# Side-chain swaps in a minibinder against a ChsH2 domain protein

The target is a ChsH2 C-terminal OB-fold domain-containing protein from Coriobacteriales.

Target sequence: MLLEDMEPIAKKFYDGVAEGKYLGRKCVECGAIEFPPHLGCNACGCADTEWVELSGRGTLESFTVPGIQNDKPYLKSVEPYGYGKVRLDEGPEYTFVIFCGKKRVVRGLQERLYKGHEEIRVHAMPIKRVTPLKPGSDETIEWYELCFQLDEAGEA

Starting binder: DYRAREREYGRRLREAAQLINEGAPDAEVERALDELGDEVPYFEPFVIFVFSLEARYAERKRRR

Structure prediction before any mutation:
């Protein structure tokens, strides 16, 4: 599998995602957390960081729906979706695919955020990917992409 | 060999992170990030790391 040869930090991150563990790196000097994990601390410049498990929970800070939903087969199970900036509870932020559950939720989400100033909670939802080892190859790799879901999309 | 190229890509990613952390000259960091970004479509699992390094570097520049 491709991930067996992958750079060690990236490999450990993805092994975690496949198990529902969301690993970042915490600075030993100032305590700031890097997610996704990297060497070094962006806040203070210290080279020493250590692995830390994050909750996988956060708050949606922005949301964008592309003009055309992608026809990627692996995202069919999370349609409708958009792209959103997530502030993880532990501090870091990054933009993820956000599963919204229903079309009416997707259509109203920006108004709720920007005009309504609503706190909209999200949580990690890994999605299995099967991709070619190289362009045109029949050989594939399997890995889990870290996506997020609205907490309300998980309610009946 | 594609697997060898993937290993080399991962090493370059680690080196770019180190350059940013060490405060290397902007031209050197930007060249490393541009090269990673040009090839990242061929190494999809690395996308999250490359984009996060770009954001990290932009944040450091903003603070100066």
């Amino acid at each position: 599998m491709l991930l067996e040869d992958m750079e060690p930090i990236a490999k450990k991150f993805y092994d975690g995602v496949a198990e529902g563990k969301y690993l970042g790196r915490k600075c030993v000097e100032c305590g700031a957390i890097e997610f996704p994990p990297h060497l070094g601390c962006n806040a203070c410049g210290c080279a020493d960081t250590e692995w830390v498990e994050l909750s996988g929970r956060g708050t949606l800070e922005s949301f964008t729906v592309p003009g055309i939903q992608n026809d990627k087969p692996y995202l069919k199970s999370v349609e409708p979706y958009g792209y959103g900036k997530v502030r993880l509870d532990e501090g870091p932020e990054y933009t993820f695919v956000i599963f919204c559950g229903k079309k009416r939720v997707v259509r109203g989400l920006q108004e709720r955020l920007y005009k309504g100033h609503e706190e909209i909670r999200v949580h990690a939802m890994p999605i299995k990917r099967v991709t070619p080892l190289k362009p045109g190859s029949d050989e594939t790799i399997e890995w889990y992409e870290l996506c997020f879901q609205l907490d309300e999309a998980g309610e009946a | 060999d594609y697997r060898a190229r993937e290993r080399e890509y991962g090493r370059r990613l680690r080196e770019a992170a180190q350059l940013i952390n060490e405060g290397a000259p902007d031209a050197e960091v930007e060249r490393a990030l541009d090269e990673l970004g040009d090839e990242v479509p061929y190494f999809e699992p690395f996308v999250i790391f490359v984009f996060s390094l770009e954001a990290r570097y932009a944040e450091r520049k903003r603070r100066r």

All structures and outcomes here are computed predictions, not experimental measurements.

## 1. p.Ser52Asn

Q: Does p.Ser52Asn tend to improve or spoil binding?

A: It is predicted to spoil it. In binder helix 3, asparagine keeps serine's hydrogen bond to target His38 but loses contact with target Tyr94. The larger amide may fit poorly.

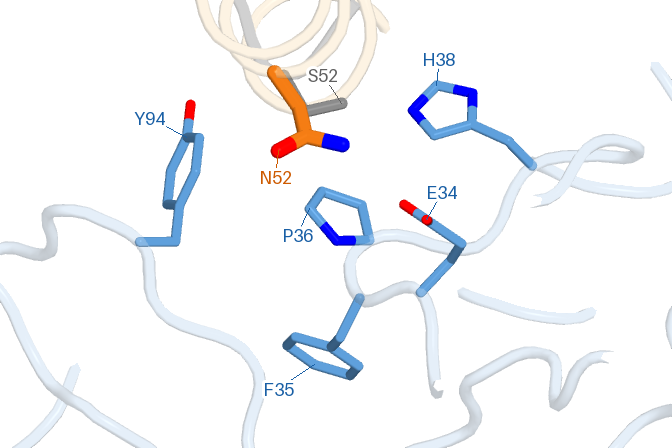
p.Ser52Asn (old side chain gray, new orange) with target Pro36, His38 and Tyr94 (blue). These views use one predicted model apiece and draw its polar contacts as dashes; a bond that most other predictions lack is treated as absent in the text.

## 2. p.Arg60Gln

Q: Is p.Arg60Gln likely to strengthen binding?

A: No, the prediction is neutral. The shorter glutamine gives up hydrogen bonds to target Asn42 and the Cys41 backbone, so these appear dispensable.

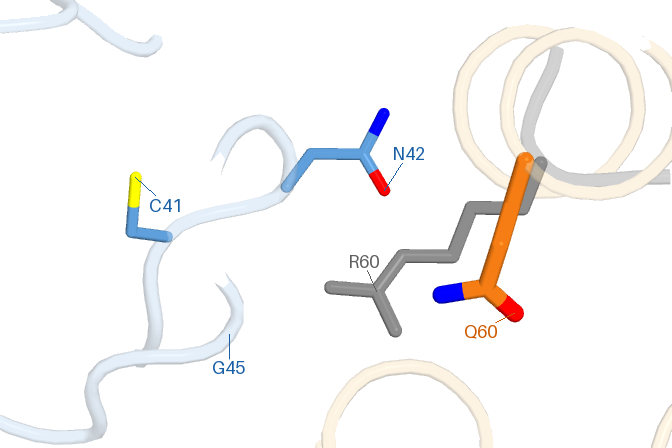
p.Arg60Gln with target Cys41 and Asn42.

## 3. p.Tyr42Trp and p.Phe46Tyr

Q: Are p.Tyr42Trp and p.Phe46Tyr together a help, a hindrance or neither?

A: A predicted help, and this mutant becomes the parent sequence. In helix 2, binder Trp42 touches target Lys134 as well as Pro135. Binder Tyr46 keeps target Met6 and Glu7, adds Ala10, and hydrogen-bonds to the Glu7 backbone, presumably through its new hydroxyl. Either swap could be responsible.

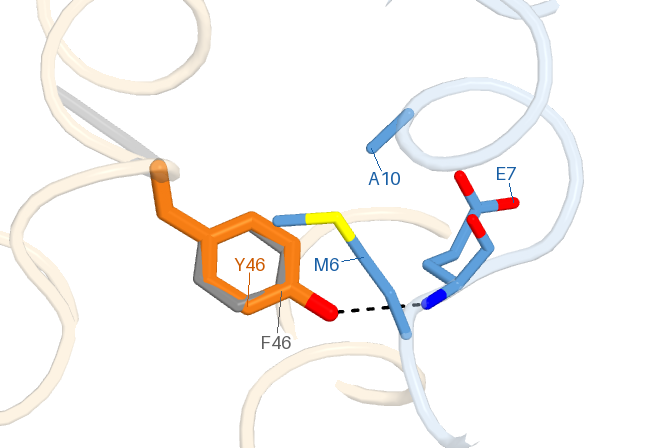
p.Phe46Tyr with target Met6, Glu7 and Ala10.

## 4. p.Arg14Met

Q: Does p.Arg14Met improve or spoil binding?

A: Neither, as modelled. In helix 1, methionine loses the salt bridge to target Glu7 but still rests against Glu7 and Leu39. A long side chain may suffice without the charge.

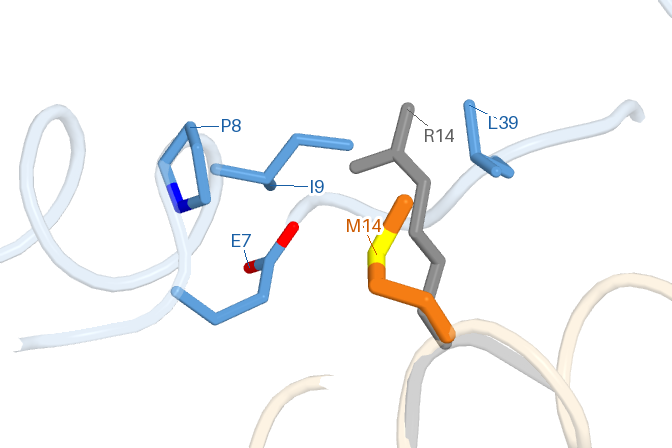
p.Arg14Met with target Glu7 and Leu39.

## 5. p.Tyr2Leu

Q: Is p.Tyr2Leu likely to strengthen binding?

A: No, little change is expected. Leucine retains tyrosine's contact with target Leu133 and adds Lys134, suggesting that this loop accepts a nonaromatic hydrophobic partner.

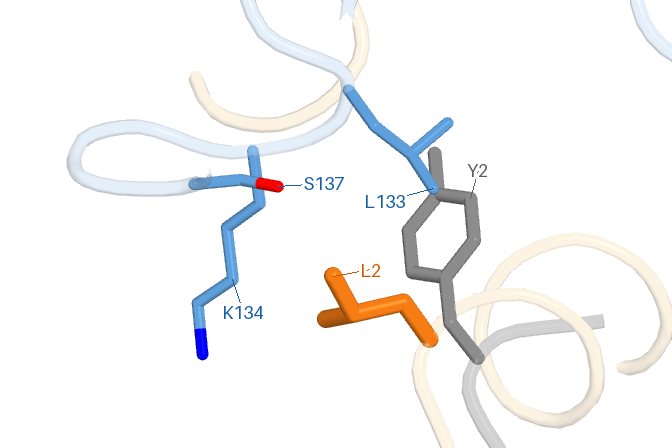
p.Tyr2Leu with target Leu133 and Lys134.

## 6. p.Ala55Gln

Q: What is the verdict on p.Ala55Gln: help, hindrance or neither?

A: A computed help, so the swap joins the parent sequence. Alanine makes no lasting target contact, whereas glutamine hydrogen-bonds to the backbone of target Glu93. Its reach and polar tip probably explain the gain.

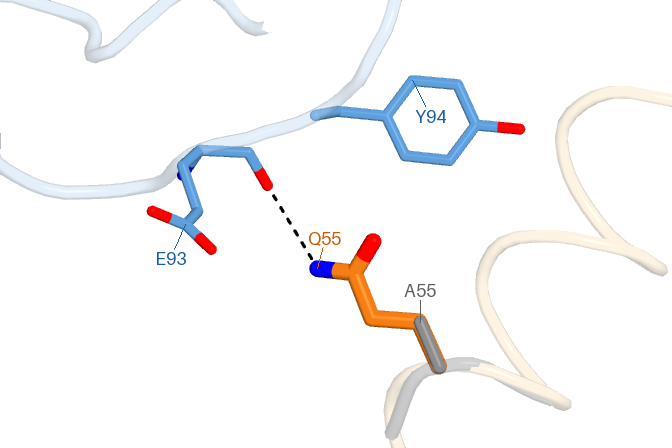
p.Ala55Gln with target Glu93 and Tyr94.

## 7. p.Glu6Phe

Q: Does p.Glu6Phe tend to improve or spoil binding?

A: It is predicted to do neither. Glutamate only grazes target Asp5 and Met6, while the ring lies against both and Leu2. Losses elsewhere, including binder Ile48's backbone hydrogen bond to target Tyr94, may offset this.

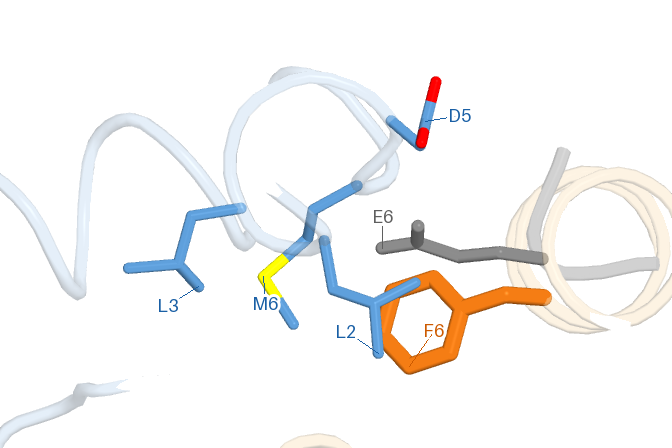
p.Glu6Phe with target Leu2, Asp5 and Met6.

## 8. p.Phe49Leu and p.Leu53Val

Q: Are p.Phe49Leu and p.Leu53Val likely to strengthen binding?

A: No, they are predicted to weaken it greatly. Binder Phe49 ordinarily nestles among target Ala10, Phe13, Tyr14, Pro36, Pro37 and His38, and binder Leu53 also meets that histidine. The mutant cannot be placed reliably. Shrinking both probably hollows out the interface, though neither can be blamed alone.

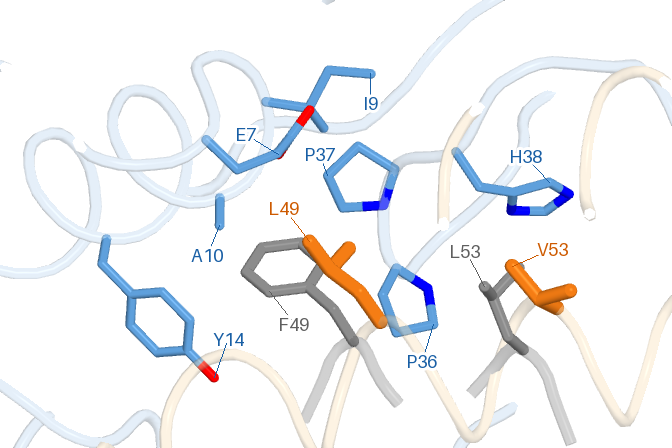
p.Phe49Leu and p.Leu53Val with target Ala10, Tyr14, Pro36, Pro37 and His38.

## 9. p.Leu53Phe

Q: Is p.Leu53Phe a help, a hindrance or neither?

A: A predicted help, and it enters the parent sequence. Both side chains touch only target His38, but an aromatic ring may suit the flat imidazole better. Binder Asn21 also gains contacts with target Gly40 and Cys41, although binder Phe49 and Ser52 lose their hydrogen bonds to the histidine.

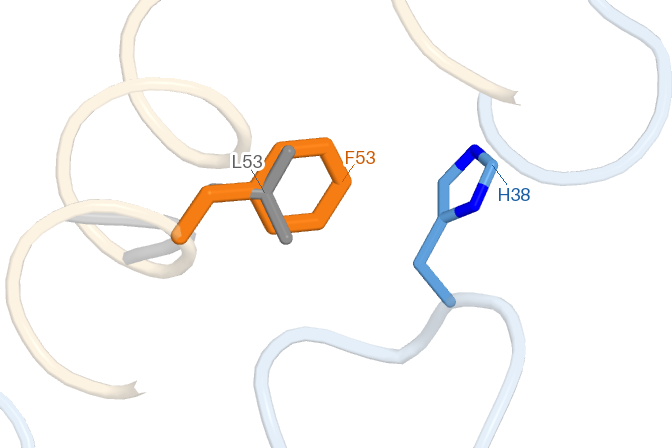
p.Leu53Phe with target His38.

## 10. p.Ser52Gly and p.Arg56Leu

Q: Do p.Ser52Gly and p.Arg56Leu improve or spoil binding?

A: They badly spoil modelled binding. Binder Leu56 touches target His38 and Asn42 but lacks arginine's salt bridge to Glu34 and hydrogen bond to the Leu39 backbone. Glycine loosens contact with target Pro36 and may destabilize the helix. Their effects cannot be separated.

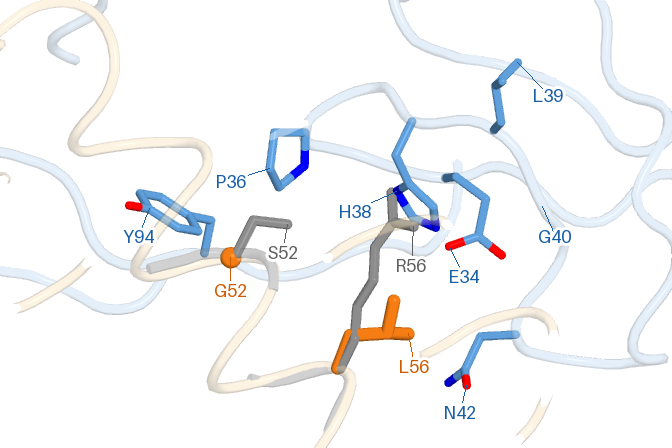
p.Ser52Gly and p.Arg56Leu with target Glu34, Pro36, His38 and Asn42.

## 11. p.Arg3Gln

Q: Is p.Arg3Gln likely to strengthen binding?

A: No, much weaker binding is expected. Arginine forms salt bridges with target Glu4 and Asp5, while neutral glutamine merely brushes Leu2 and Asp5. This acidic loop seems to need a positive partner.

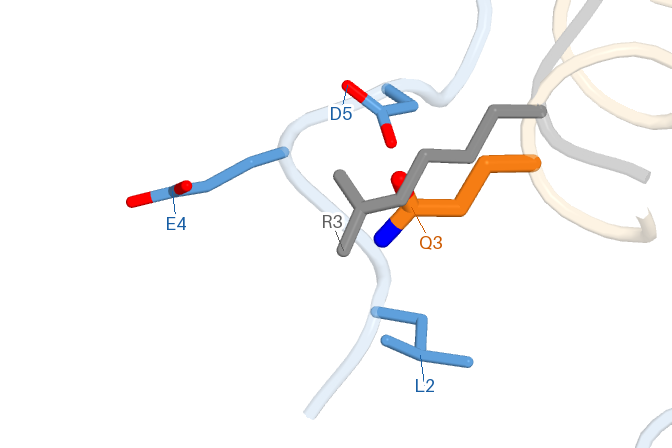
p.Arg3Gln with target Leu2, Glu4 and Asp5.

## 12. p.Glu6His and p.Arg14Ala

Q: Do p.Glu6His and p.Arg14Ala help, hinder or do neither?

A: They hinder predicted binding. Binder His6 loses contact with target Leu3 and a hydrogen bond to the Met6 backbone. Binder Ala14 loses target Glu7 and scarcely reaches Leu39. Since Phe6 and Met14 are tolerated in earlier mutants, shortening position 14 is a plausible but unproven cause.

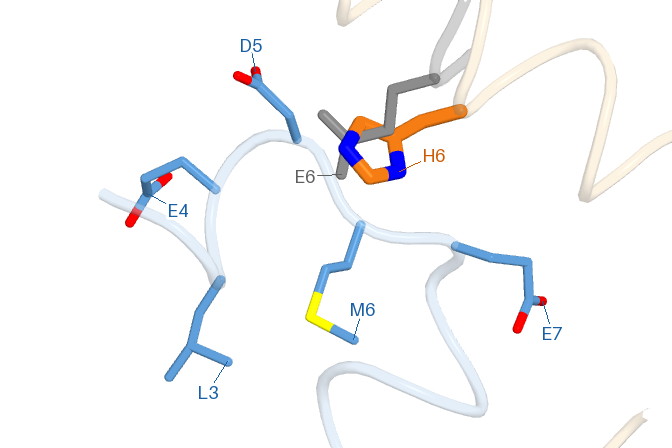
p.Glu6His with target Leu3, Asp5 and Met6.

## 13. p.Phe53Asn

Q: Does p.Phe53Asn tend to improve or spoil binding?

A: It is predicted to spoil it severely. The ring against target His38 is gone, and no dependable bound arrangement emerges. With phenylalanine ahead of leucine and asparagine far behind, hydrophobic bulk appears important here.

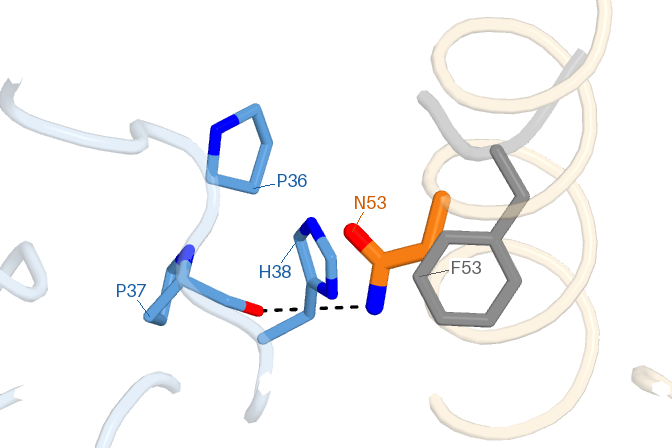
p.Phe53Asn with target Pro36, Pro37 and His38.

## 14. p.Tyr2Glu

Q: Is p.Tyr2Glu likely to strengthen binding?

A: No, computed binding is far weaker. Glutamate gains a hydrogen bond to target Ser137 but loses Leu3 and the bond to the Leu133 backbone. It also sits near target Glu139. Since leucine is tolerated, charge repulsion is a likely culprit.

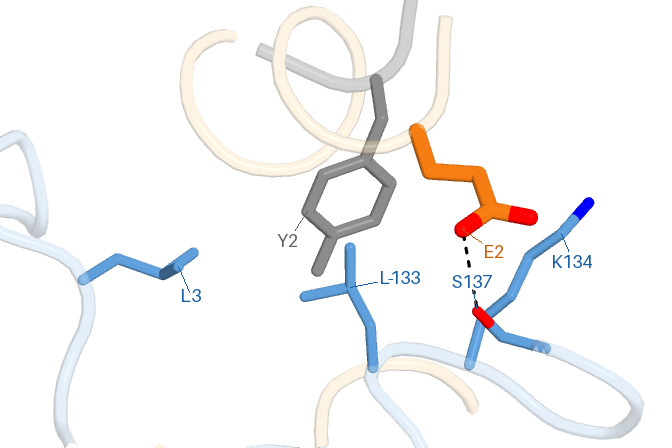
p.Tyr2Glu with target Leu3, Leu133, Lys134 and Ser137.

## 15. p.Arg63Thr

Q: What is the verdict on p.Arg63Thr: help, hindrance or neither?

A: Neither, by prediction. Near the binder's C-terminus, threonine drops arginine's hydrogen bond to the backbone of target Asn42 at no apparent cost.

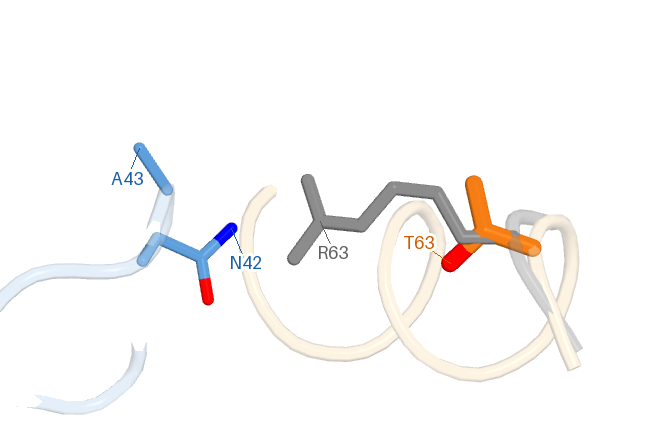
p.Arg63Thr with target Asn42 and Ala43.

## 16. p.Arg7Gln

Q: Does p.Arg7Gln improve or spoil binding?

A: It greatly spoils predicted binding. Arginine forms a salt bridge with target Asp5, whereas glutamine finds no lasting partner. As at binder position 3, one helical turn away, positive charge seems important.

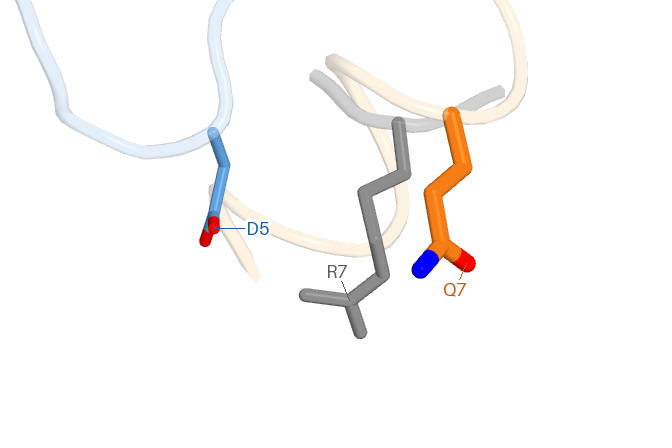
p.Arg7Gln with target Asp5.

## 17. p.Arg63His

Q: Is p.Arg63His likely to strengthen binding?

A: No, it is expected to weaken it sharply. Histidine loses the bond to target Asn42, but so does the tolerated threonine. Binder Phe51 also leaves target Tyr94, yet the contacts do not clearly explain so large a drop.

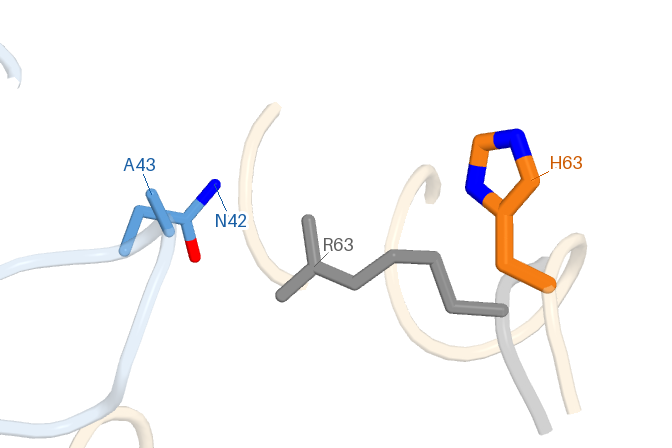
p.Arg63His with target Asn42 and Ala43.

## 18. p.Ile48Pro

Q: Is p.Ile48Pro a help, a hindrance or neither?

A: A major hindrance, as modelled. Isoleucine sits against target Phe13, Pro36 and Tyr94, and proline keeps only Tyr94. Besides covering less hydrophobic surface, proline lacks a backbone NH and may distort helix 3.

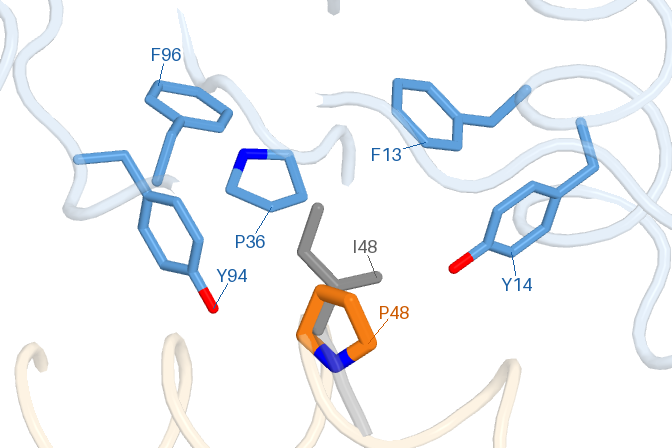
p.Ile48Pro with target Phe13, Pro36 and Tyr94.

## 19. p.Ala17Asn and p.Ile20Val

Q: Do p.Ala17Asn and p.Ile20Val tend to improve or spoil binding?

A: They are predicted to spoil it badly. Binder Asn17 turns alanine's faint contact with target His38 into a hydrogen bond, while binder Val20 loses a marginal contact with target Asn42. Binder Gln18 and Asn21 lose target Leu39 and Gly40, respectively. Helix 1 may shift, but neither swap is tested alone.

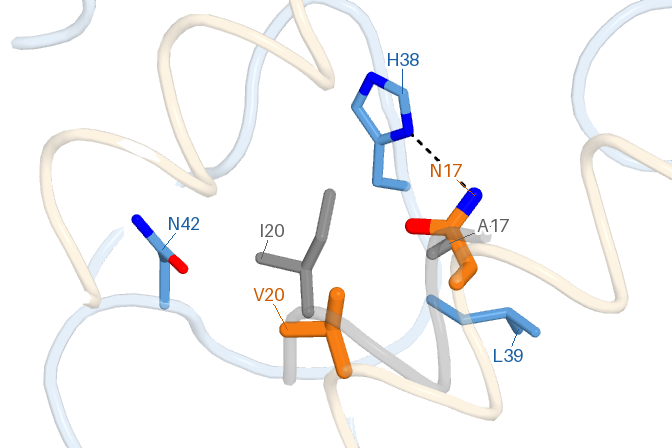
p.Ala17Asn and p.Ile20Val with target His38, Leu39 and Asn42.

## What this target wants

The best design is mutant 9, which carries p.Tyr42Trp, p.Phe46Tyr, p.Leu53Phe and p.Ala55Gln. It is predicted to bind far better than the start, with a confidently modelled interface.

Final binder: DYRAREREYGRRLREAAQLINEGAPDAEVERALDELGDEVPWFEPYVIFVFSFEQRYAERKRRR

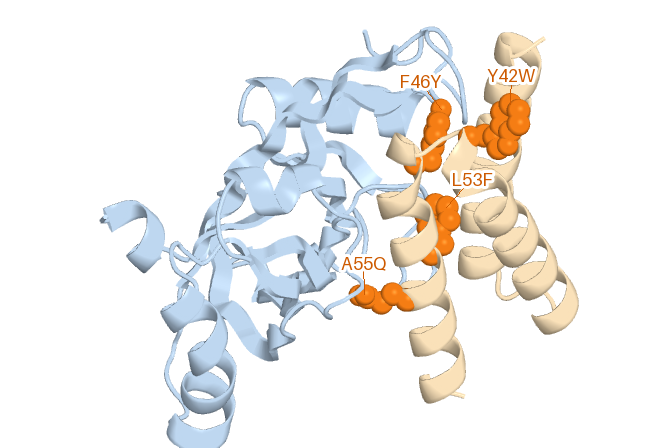
The final complex, with the target pale blue, the binder pale orange and the changed side chains as orange spheres.

The predictions favor a hydrophobic center on binder helix 3: Ile48 and Phe49 against target Phe13 and Pro36, and an aromatic residue at 53 against target His38. Around it, they favor serine over asparagine at binder position 52, glutamine at 55 reaching the target Glu93 backbone, and probably arginine at 56 facing target Glu34. Binder Trp42 and Tyr46 are favored as a pair.

On helix 1, they favor arginines at 3 and 7 opposite the target's acidic Glu4–Asp5 stretch, tyrosine or leucine at 2, and probably a long side chain at 14. The hydrogen bonds from binder Arg60 and Arg63 appear optional.

In the binder, the predictions argue against negative charge at 2, neutralizing 3 or 7, proline at 48, a small polar residue at 53 and histidine at 63. They also disfavor shrinking 49 and 53 together, and pairing Asn17 with Val20 or Gly52 with Leu56.